Editing a Nanobody Against RaiA

The surface covered by this nanobody lay along one helix of RaiA, a ribosome-associated translation inhibitor from Gemmatimonadota, and extended over the target's N-terminal loop and the start of an adjoining strand. Acidic side chains lined much of the helix, with a small hydrophobic patch beside them. The structures described here were computed, not measured, and every verdict on binding is a prediction drawn from a modeled interface.

Target sequence: MDVPPEIAFRGLEPTDALKSRILEGIDDLEEVHSRMVSCRVVVEDTTPGRTSGKVFRVRVDVGIPGNSLVVDWKPETDDDVVDADQAIRNAFSVARRRLRKAGEKTRAGL

Starting nanobody: QVQLVESGGGLVQVGGSLRLSCVVSGSVPILHKIGWYRQAPGKRREMVADIYLRGRTNYAGSVKGRFTISRDNAKKTSYLQMNNVKPEDTGVYYCRLIYFGDYWGQGTQVTVSS

Backbone model:
Amino acid sequence: MDVPPEIAFRGLEPTDALKSRILEGIDDLEEVHSRMVSCRVVVEDTTPGRTSGKVFRVRVDVGIPGNSLVVDWKPETDDDVVDADQAIRNAFSVARRRLRKAGEKTRAGL
Amino acid sequence: QVQLVESGGGLVQVGGSLRLSCVVSGSVPILHKIGWYRQAPGKRREMVADIYLRGRTNYAGSVKGRFTISRDNAKKTSYLQMNNVKPEDTGVYYCRLIYFGDYWGQGTQVTVSS
């Protein structure tokens, strides 16, 4: 895509390791669908009040011609809580799968 | 702070070769997607080539088969090898880093002469 992605961190430090993970994820999406027109990624610390563990939410918004794809990844249970790096990988795994399916549907239905 | 510095431009004869370099410095842990663009006097800036993190490349039709983009991640550097240059290759060549911001170098002049 010809525009830079928008990447935001809310409630956590944007470390070099997390930045690299997001950029790898975006590259994976572009490999699946060369017609992406926009990408927005938000990584947010949503840890409830006085808990000892961190809880992360990752949103990936992908623009494609005539449509958009939104992945809003968060743990389903307390046992599914992962660090920010794994949360990013999980969100992009879901996004990659959905983006590939959207591309196959477009080719098949047109 | 992220800086991109192009080098290797200059005068080259038609049919000759030139190698451009783009060195990226600052807080950039990896070079994600790097592109080379060019602008001739009185024309719009156009994409020449780009290279993805995993080495996948794209070329403008006008340079395909003559130009080769490459990257050295350890040196945070991209190269544009220009072979069999033509007068229409004359212009200012810019390096662009597109992910996690939009960063441009200052450009390096390439002049193809007969």

Residues are numbered sequentially along each chain, with no antibody numbering scheme. At the start, the binder's CDR1 lay against the helix from target D16 to E24, and CDR2 met its acidic stretch from E24 to E30. CDR3 reached from target K19 and L23 across to I7 and the N-terminal loop. All edits were made in the binder, and each trial was compared with the parent, the best design up to that point.

1. I30->N and K33->M, both in CDR1, were predicted to diminish binding greatly. I30 had rested against target S20, L23 and E24, while K33 only grazed M1. The variant could not be placed reliably on the target, so its contacts were unknown. Asparagine may have suited the leucine poorly, and methionine removed a positive charge near an acidic surface, but the two effects could not be separated.

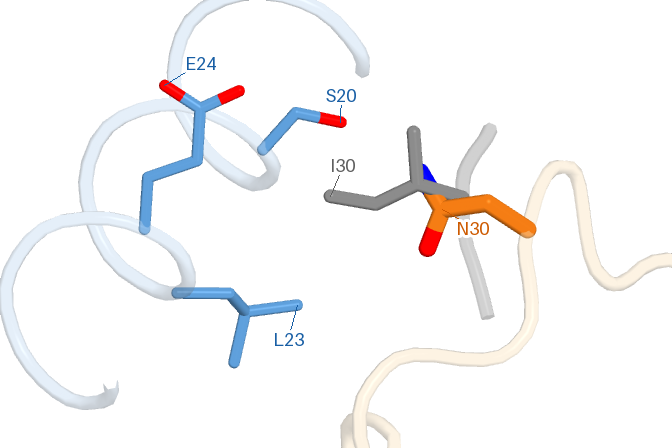
The I30->N edit beside target S20, L23 and E24, with the old side chain in gray, the new one in orange and target residues in blue. Dashes in these pictures mark polar contacts in a single prediction; some don't hold up in repeat predictions, and the text doesn't count them.

2. R54->K with R56->I, in CDR2, came out behind in the prediction. R54 had formed salt bridges with target D27 and D28. Lysine kept the bridge to D28 but met D27 through a backbone hydrogen bond. I56 lay against E31, which R56 had merely brushed, and binder D102 lost touch with P4. Giving up a salt bridge and a positive charge over this acidic stretch was a plausible cost.

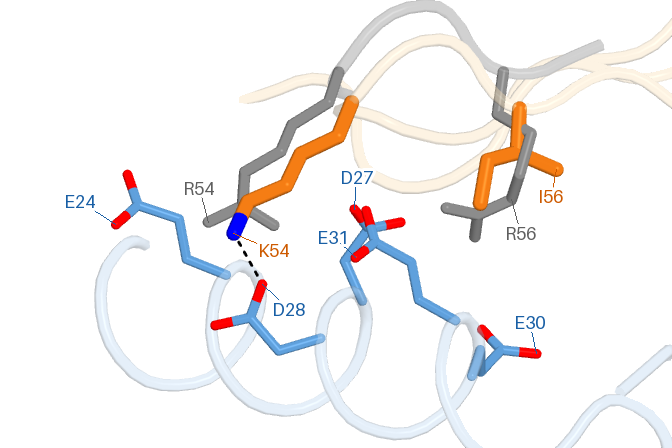
R54->K and R56->I with target E24, D27, D28, E30 and E31.

3. P29->V in CDR1 and Y52->R in CDR2 were predicted to boost binding. Valine touched target D16, as proline had. Y52 had leaned against E30, and arginine kept that contact while adding salt bridges to D27 and E31 and a hydrogen bond to the D27 backbone. A long, positive side chain among these carboxylates offered the likelier explanation, although neither edit was tested alone. Both were carried into the new parent.

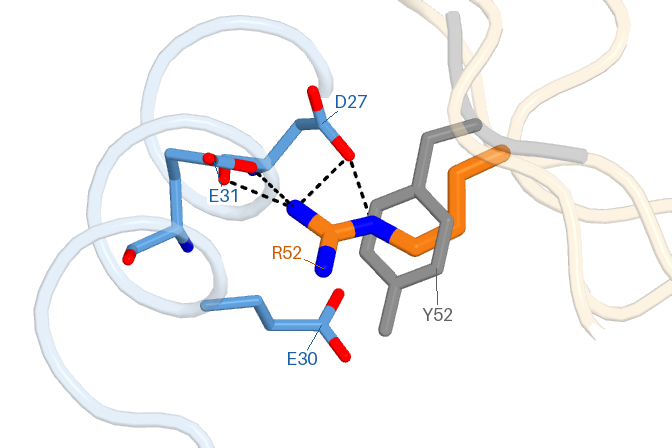
Y52->R with target D27, E30 and E31.

4. The CDR3 pair I98->T and D102->S came out far behind in the prediction. I98 had covered target D2 and P4 in the N-terminal loop, whereas the smaller, more polar threonine reached only P4. Serine touched P4 just as D102 had. Reduced packing against the loop may have contributed, but so small a change in contacts did not explain so large a drop.

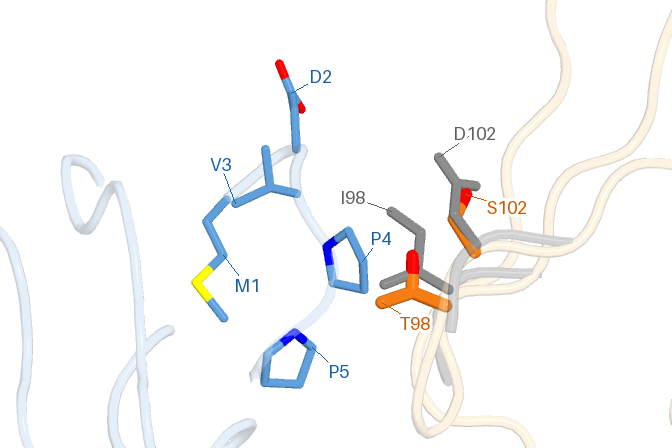
I98->T and D102->S with target M1 through P5.

5. I30->L in CDR1 and G101->T in CDR3 left predicted binding about level. Leucine took over the contacts of I30 with target S20 and L23, and residue 101 remained at the fringe of P4. Nearby, binder H32 gained contact with I26 and D27, and R52 formed a hydrogen bond to the E30 backbone. These additions brought no clear advantage, and the parent stayed.

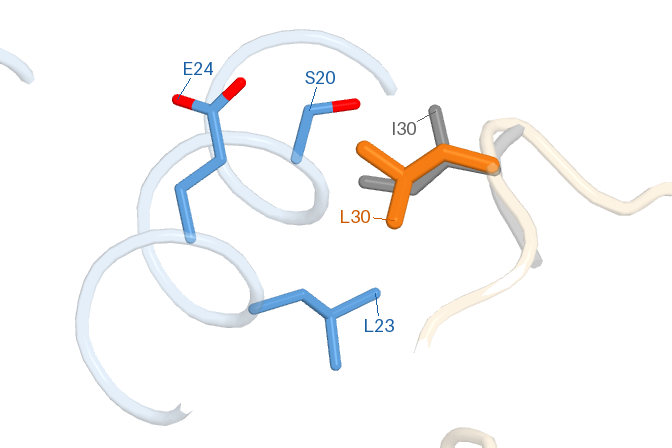
I30->L with target S20, L23 and E24.

6. For L53->A in CDR2 with I98->R in CDR3, the prediction was sharply diminished binding. L53 had lain against target E24 and D27, and I98 against D2 and P4. No dependable bound structure emerged for the variant. The edits replaced branched hydrophobic side chains in separate parts of the interface, one with a methyl group and the other with a long, charged chain, and either could have been responsible.

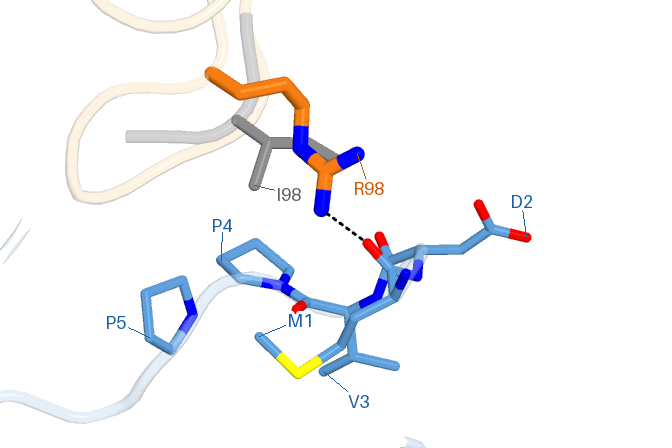
I98->R with target M1 through P5.

7. On its own, Y99->R in CDR3 fell far behind in the prediction. The tyrosine had rested on target L23, and with arginine the model found no convincing placement for the binder. A charged group was probably unwelcome beside this leucine, particularly with target K19 nearby. The target's many acidic residues did not make arginine suitable everywhere.

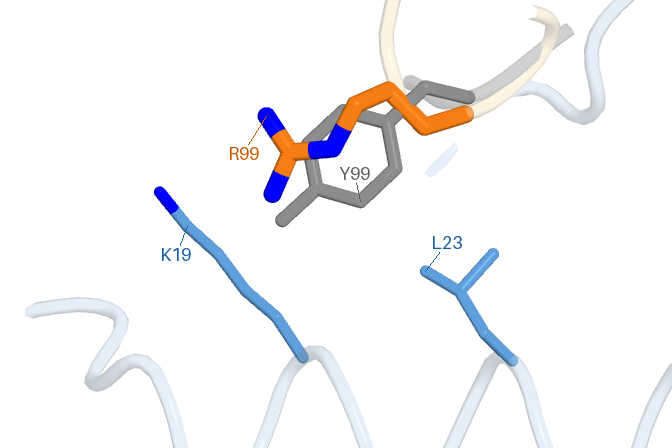
Y99->R with target K19 and L23.

8. I98->N, alone in CDR3, was predicted to diminish binding. Like threonine in trial 4, asparagine kept the contact with target P4 and lost the one with D2. This trial isolated position 98, and it suggested that a branched hydrocarbon fitted against the loop better than a short polar side chain.

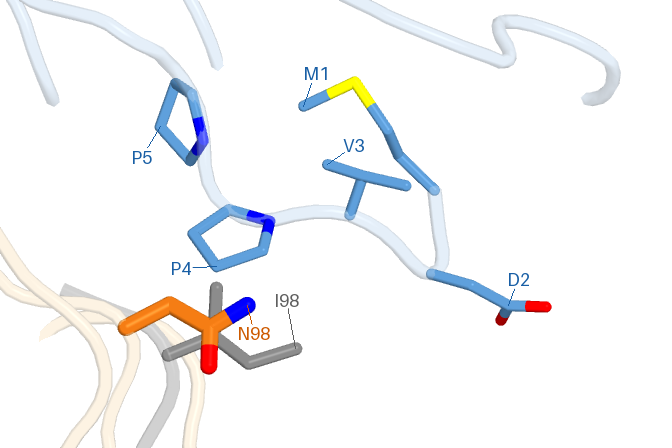
I98->N with target M1 through P5.

9. L53->F in CDR2 came out behind the parent in the prediction. The ring touched target E24 and D27, as leucine had, but the surrounding contacts shifted. Binder R54 exchanged its salt bridge to D27 for one to E24, K33 gained a bridge to E30, and I98 lost contact with D2. The bulkier ring may have nudged the binder into a less favorable fit, despite the new charge pairs.

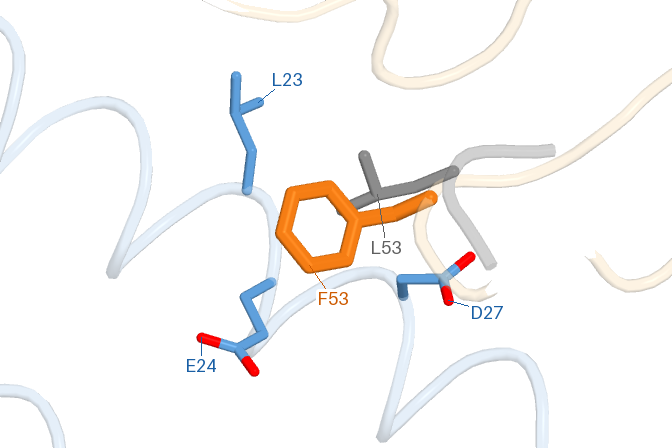
L53->F with target L23, E24 and D27.

10. I30->L, this time alone, made no appreciable difference to predicted binding. Leucine stayed against target S20 but lost the contact that isoleucine had made with L23. Together with trial 5, this suggested that CDR1 tolerated either shape here and that G101->T had also been roughly neutral. The parent kept I30.

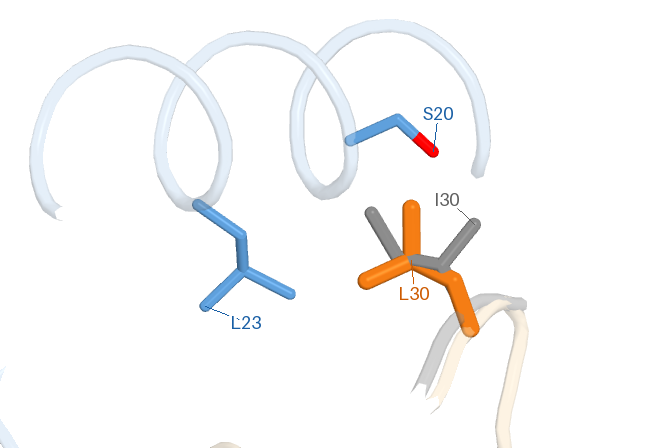
I30->L with target S20 and L23.

11. Predicted binding diminished with K33->N in CDR1. In this parent, K33 formed a salt bridge with target D2 and a hydrogen bond to the M1 backbone. Asparagine made neither and only skimmed E30, while binder R52 moved a salt bridge from E31 to E30. The length and charge of lysine apparently helped hold the target's N-terminus.

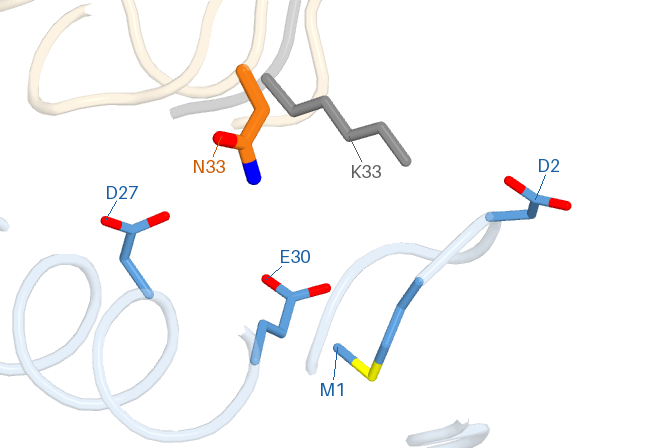
K33->N with target M1, D2, D27 and E30.

12. Y99->T and F100->L, neighbors in CDR3, came out ahead in the prediction. Threonine only grazed target P4, P5 and L23, giving up the tyrosine's firmer contact with L23. Leucine met I7, K19 and L23, the same partners as phenylalanine. In CDR1, V29 gained contact with K19 and S20, and H32 formed a hydrogen bond to the L23 backbone. Less bulk in CDR3 may have let the neighboring loop settle against the helix. The pair passed into the new parent.

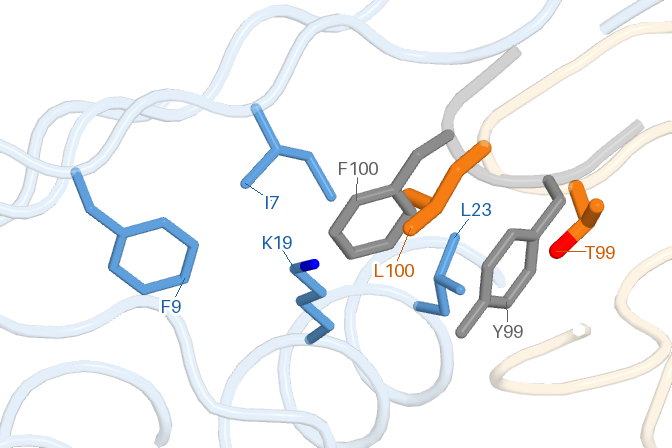
F100->L and Y99->T with target I7, F9, K19 and L23.

13. I30->S in CDR1 and R52->Y in CDR2 were predicted to diminish binding. Serine scarcely reached target L23, against which isoleucine had rested. Tyrosine still touched E30 and made hydrogen bonds to it and to the M1 backbone, but the arginine's salt bridges to D27 and E31 disappeared. Binder L53 also lost contact with E24 and D27, and R54 lost its hydrogen bond to the E24 backbone. The result agreed with trial 3 in pointing to arginine at 52, though the serine may have shared in the loss.

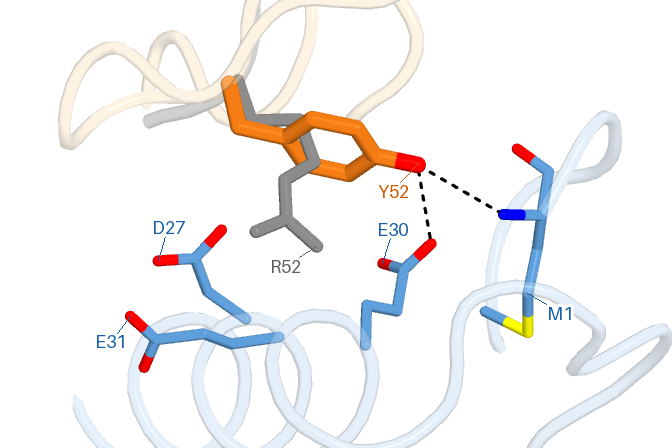
R52->Y with target M1, D27, E30 and E31.

14. H32->F, a single edit in CDR1, was predicted to boost binding. Histidine had lain against target L23, I26 and D27, with hydrogen bonds to E30 and the L23 backbone. Phenylalanine gave up those bonds, kept the packing and extended it to P5, while binder R54 lost its hydrogen bond to the E24 backbone. A nonpolar ring among proline, leucine and isoleucine was apparently worth more than the polar contacts it displaced. This variant became the parent.

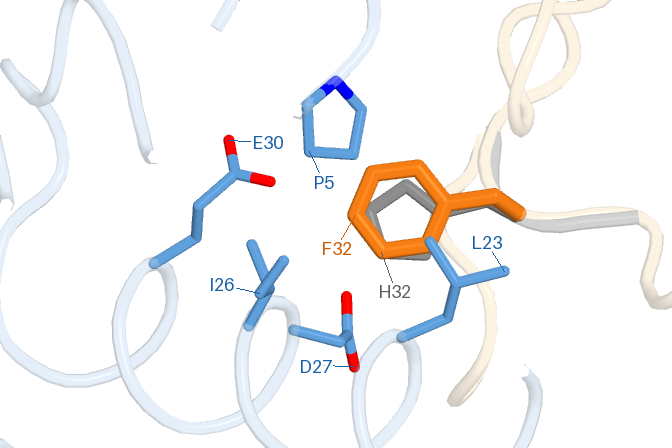
H32->F with target P5, L23, I26, D27 and E30.

15. With I30->V in CDR1 and I98->L in CDR3, predicted binding held about steady. Valine preserved the contact with target L23, and leucine spread across D2, V3 and P4, where isoleucine had touched only D2. Binder R96 gained a salt bridge to D2, but K33 lost its own, and R54 lost the one to D27. Gains and losses may have balanced, and neither edit was kept.

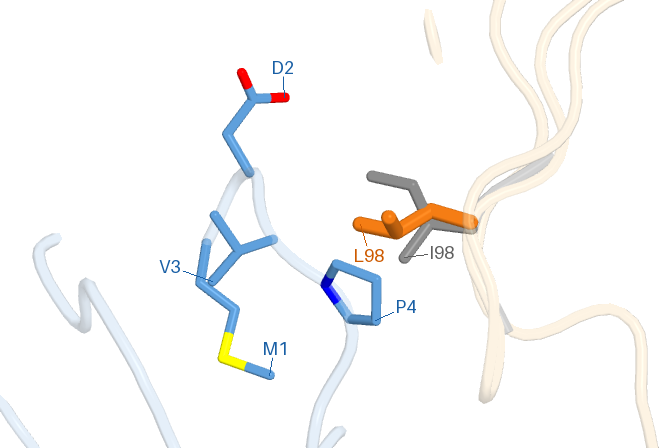
I98->L with target M1 through P4.

16. I98->T with G101->R, both in CDR3, finished behind in the prediction. Threonine touched target P4 instead of D2, and binder K33 lost its salt bridge to D2. Arginine, like the glycine before it, only brushed P4, while R54 regained its hydrogen bond to the E24 backbone. The weakened hold on D2 echoed trials 4 and 8, although a cost from the arginine could not be excluded.

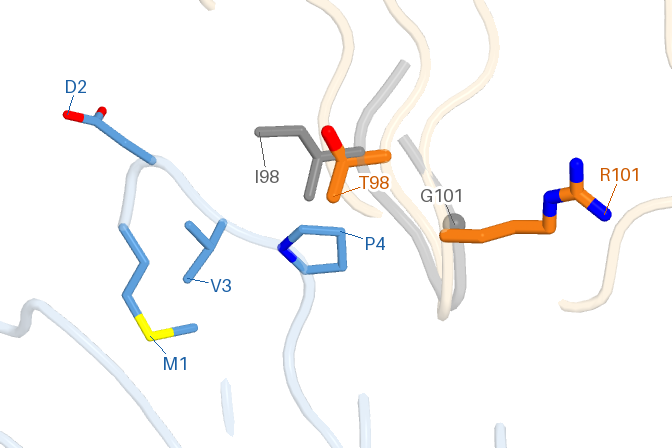
I98->T and G101->R with target M1 through P4.

17. L53->H in CDR2 and I98->W in CDR3 were predicted to diminish binding severely. Histidine lost the leucine's contact with target E24 and hardly reached D27. Tryptophan, in place of isoleucine's packing against D2, hydrogen-bonded to that residue's backbone and lay against V3 and P4. Meanwhile, binder K33 lost its salt bridge to D2, V29 its contact with K19, and R52 its hydrogen bond to the E30 backbone. Such scattered losses suggested that one or both rings had disturbed the overall fit.

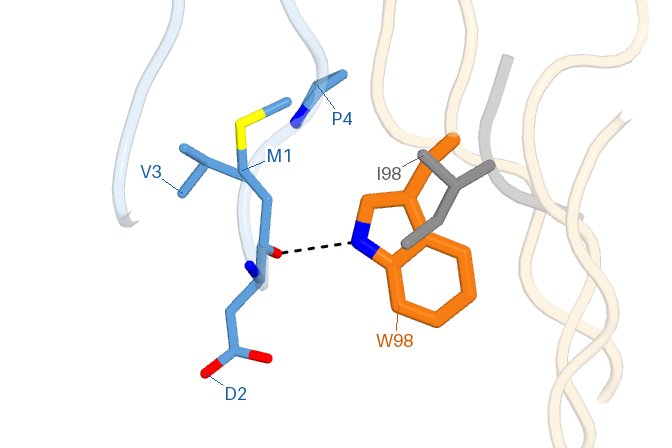
I98->W with target M1 through P4.

18. The CDR3 reversion T99->Y came out about even with the parent in the prediction. Tyrosine rested on target L23 again, replacing the threonine's glancing contacts. Binder R52 gained packing with D27, L53 reached L23, and R54 added a backbone hydrogen bond to D27. However, V29 lost K19 and S20, and R52 lost its bond to the E30 backbone. The parent kept T99. The tie hinted that F100->L had supplied the gain in trial 12, though F32 had since changed the surroundings.

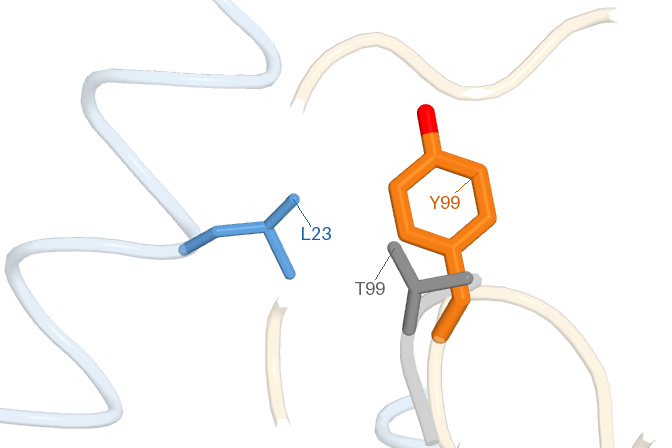
T99->Y with target L23.

The best design overall was that of trial 14, carrying P29->V, H32->F, Y52->R, Y99->T and F100->L. It came out far ahead of the starting nanobody in the prediction, and its interface was modeled with confidence.

Final nanobody: QVQLVESGGGLVQVGGSLRLSCVVSGSVVILFKIGWYRQAPGKRREMVADIRLRGRTNYAGSVKGRFTISRDNAKKTSYLQMNNVKPEDTGVYYCRLITLGDYWGQGTQVTVSS

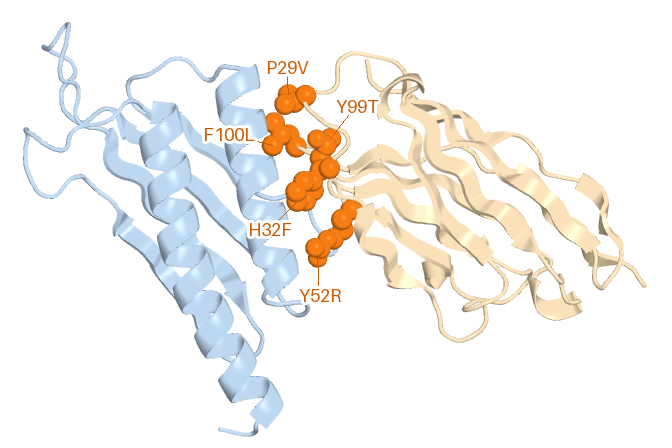
The whole final complex, with the target in pale blue, the binder in pale orange and the side chains that differ from the start as orange spheres.

Against this target, the predictions favored nonpolar side chains over the patch around L23. Binder F32 covered target P5, L23 and I26, and L100 met I7, K19 and L23. Binder position 30 accepted isoleucine, leucine or valine, and position 99 accepted threonine or tyrosine. V29 lay against target K19 and S20, although its own contribution was never isolated.

Around that patch, the predictions favored long, positive side chains facing carboxylates. Binder R52 paired with target D27 and E31, R54 with D27 and D28, R56 with E31, and K33 with D2. Medium-sized aliphatic residues fared best at binder position 53, against target E24 and D27, and at position 98, against the N-terminal loop, where R96 and D102 also made contact.

The predictions argued most directly against arginine at binder position 99, phenylalanine at 53, and asparagine at 33 or 98. Evidence from paired edits also cautioned against polar residues at 30, removing the arginines of CDR2, alanine or histidine at 53, and threonine, arginine or tryptophan at 98.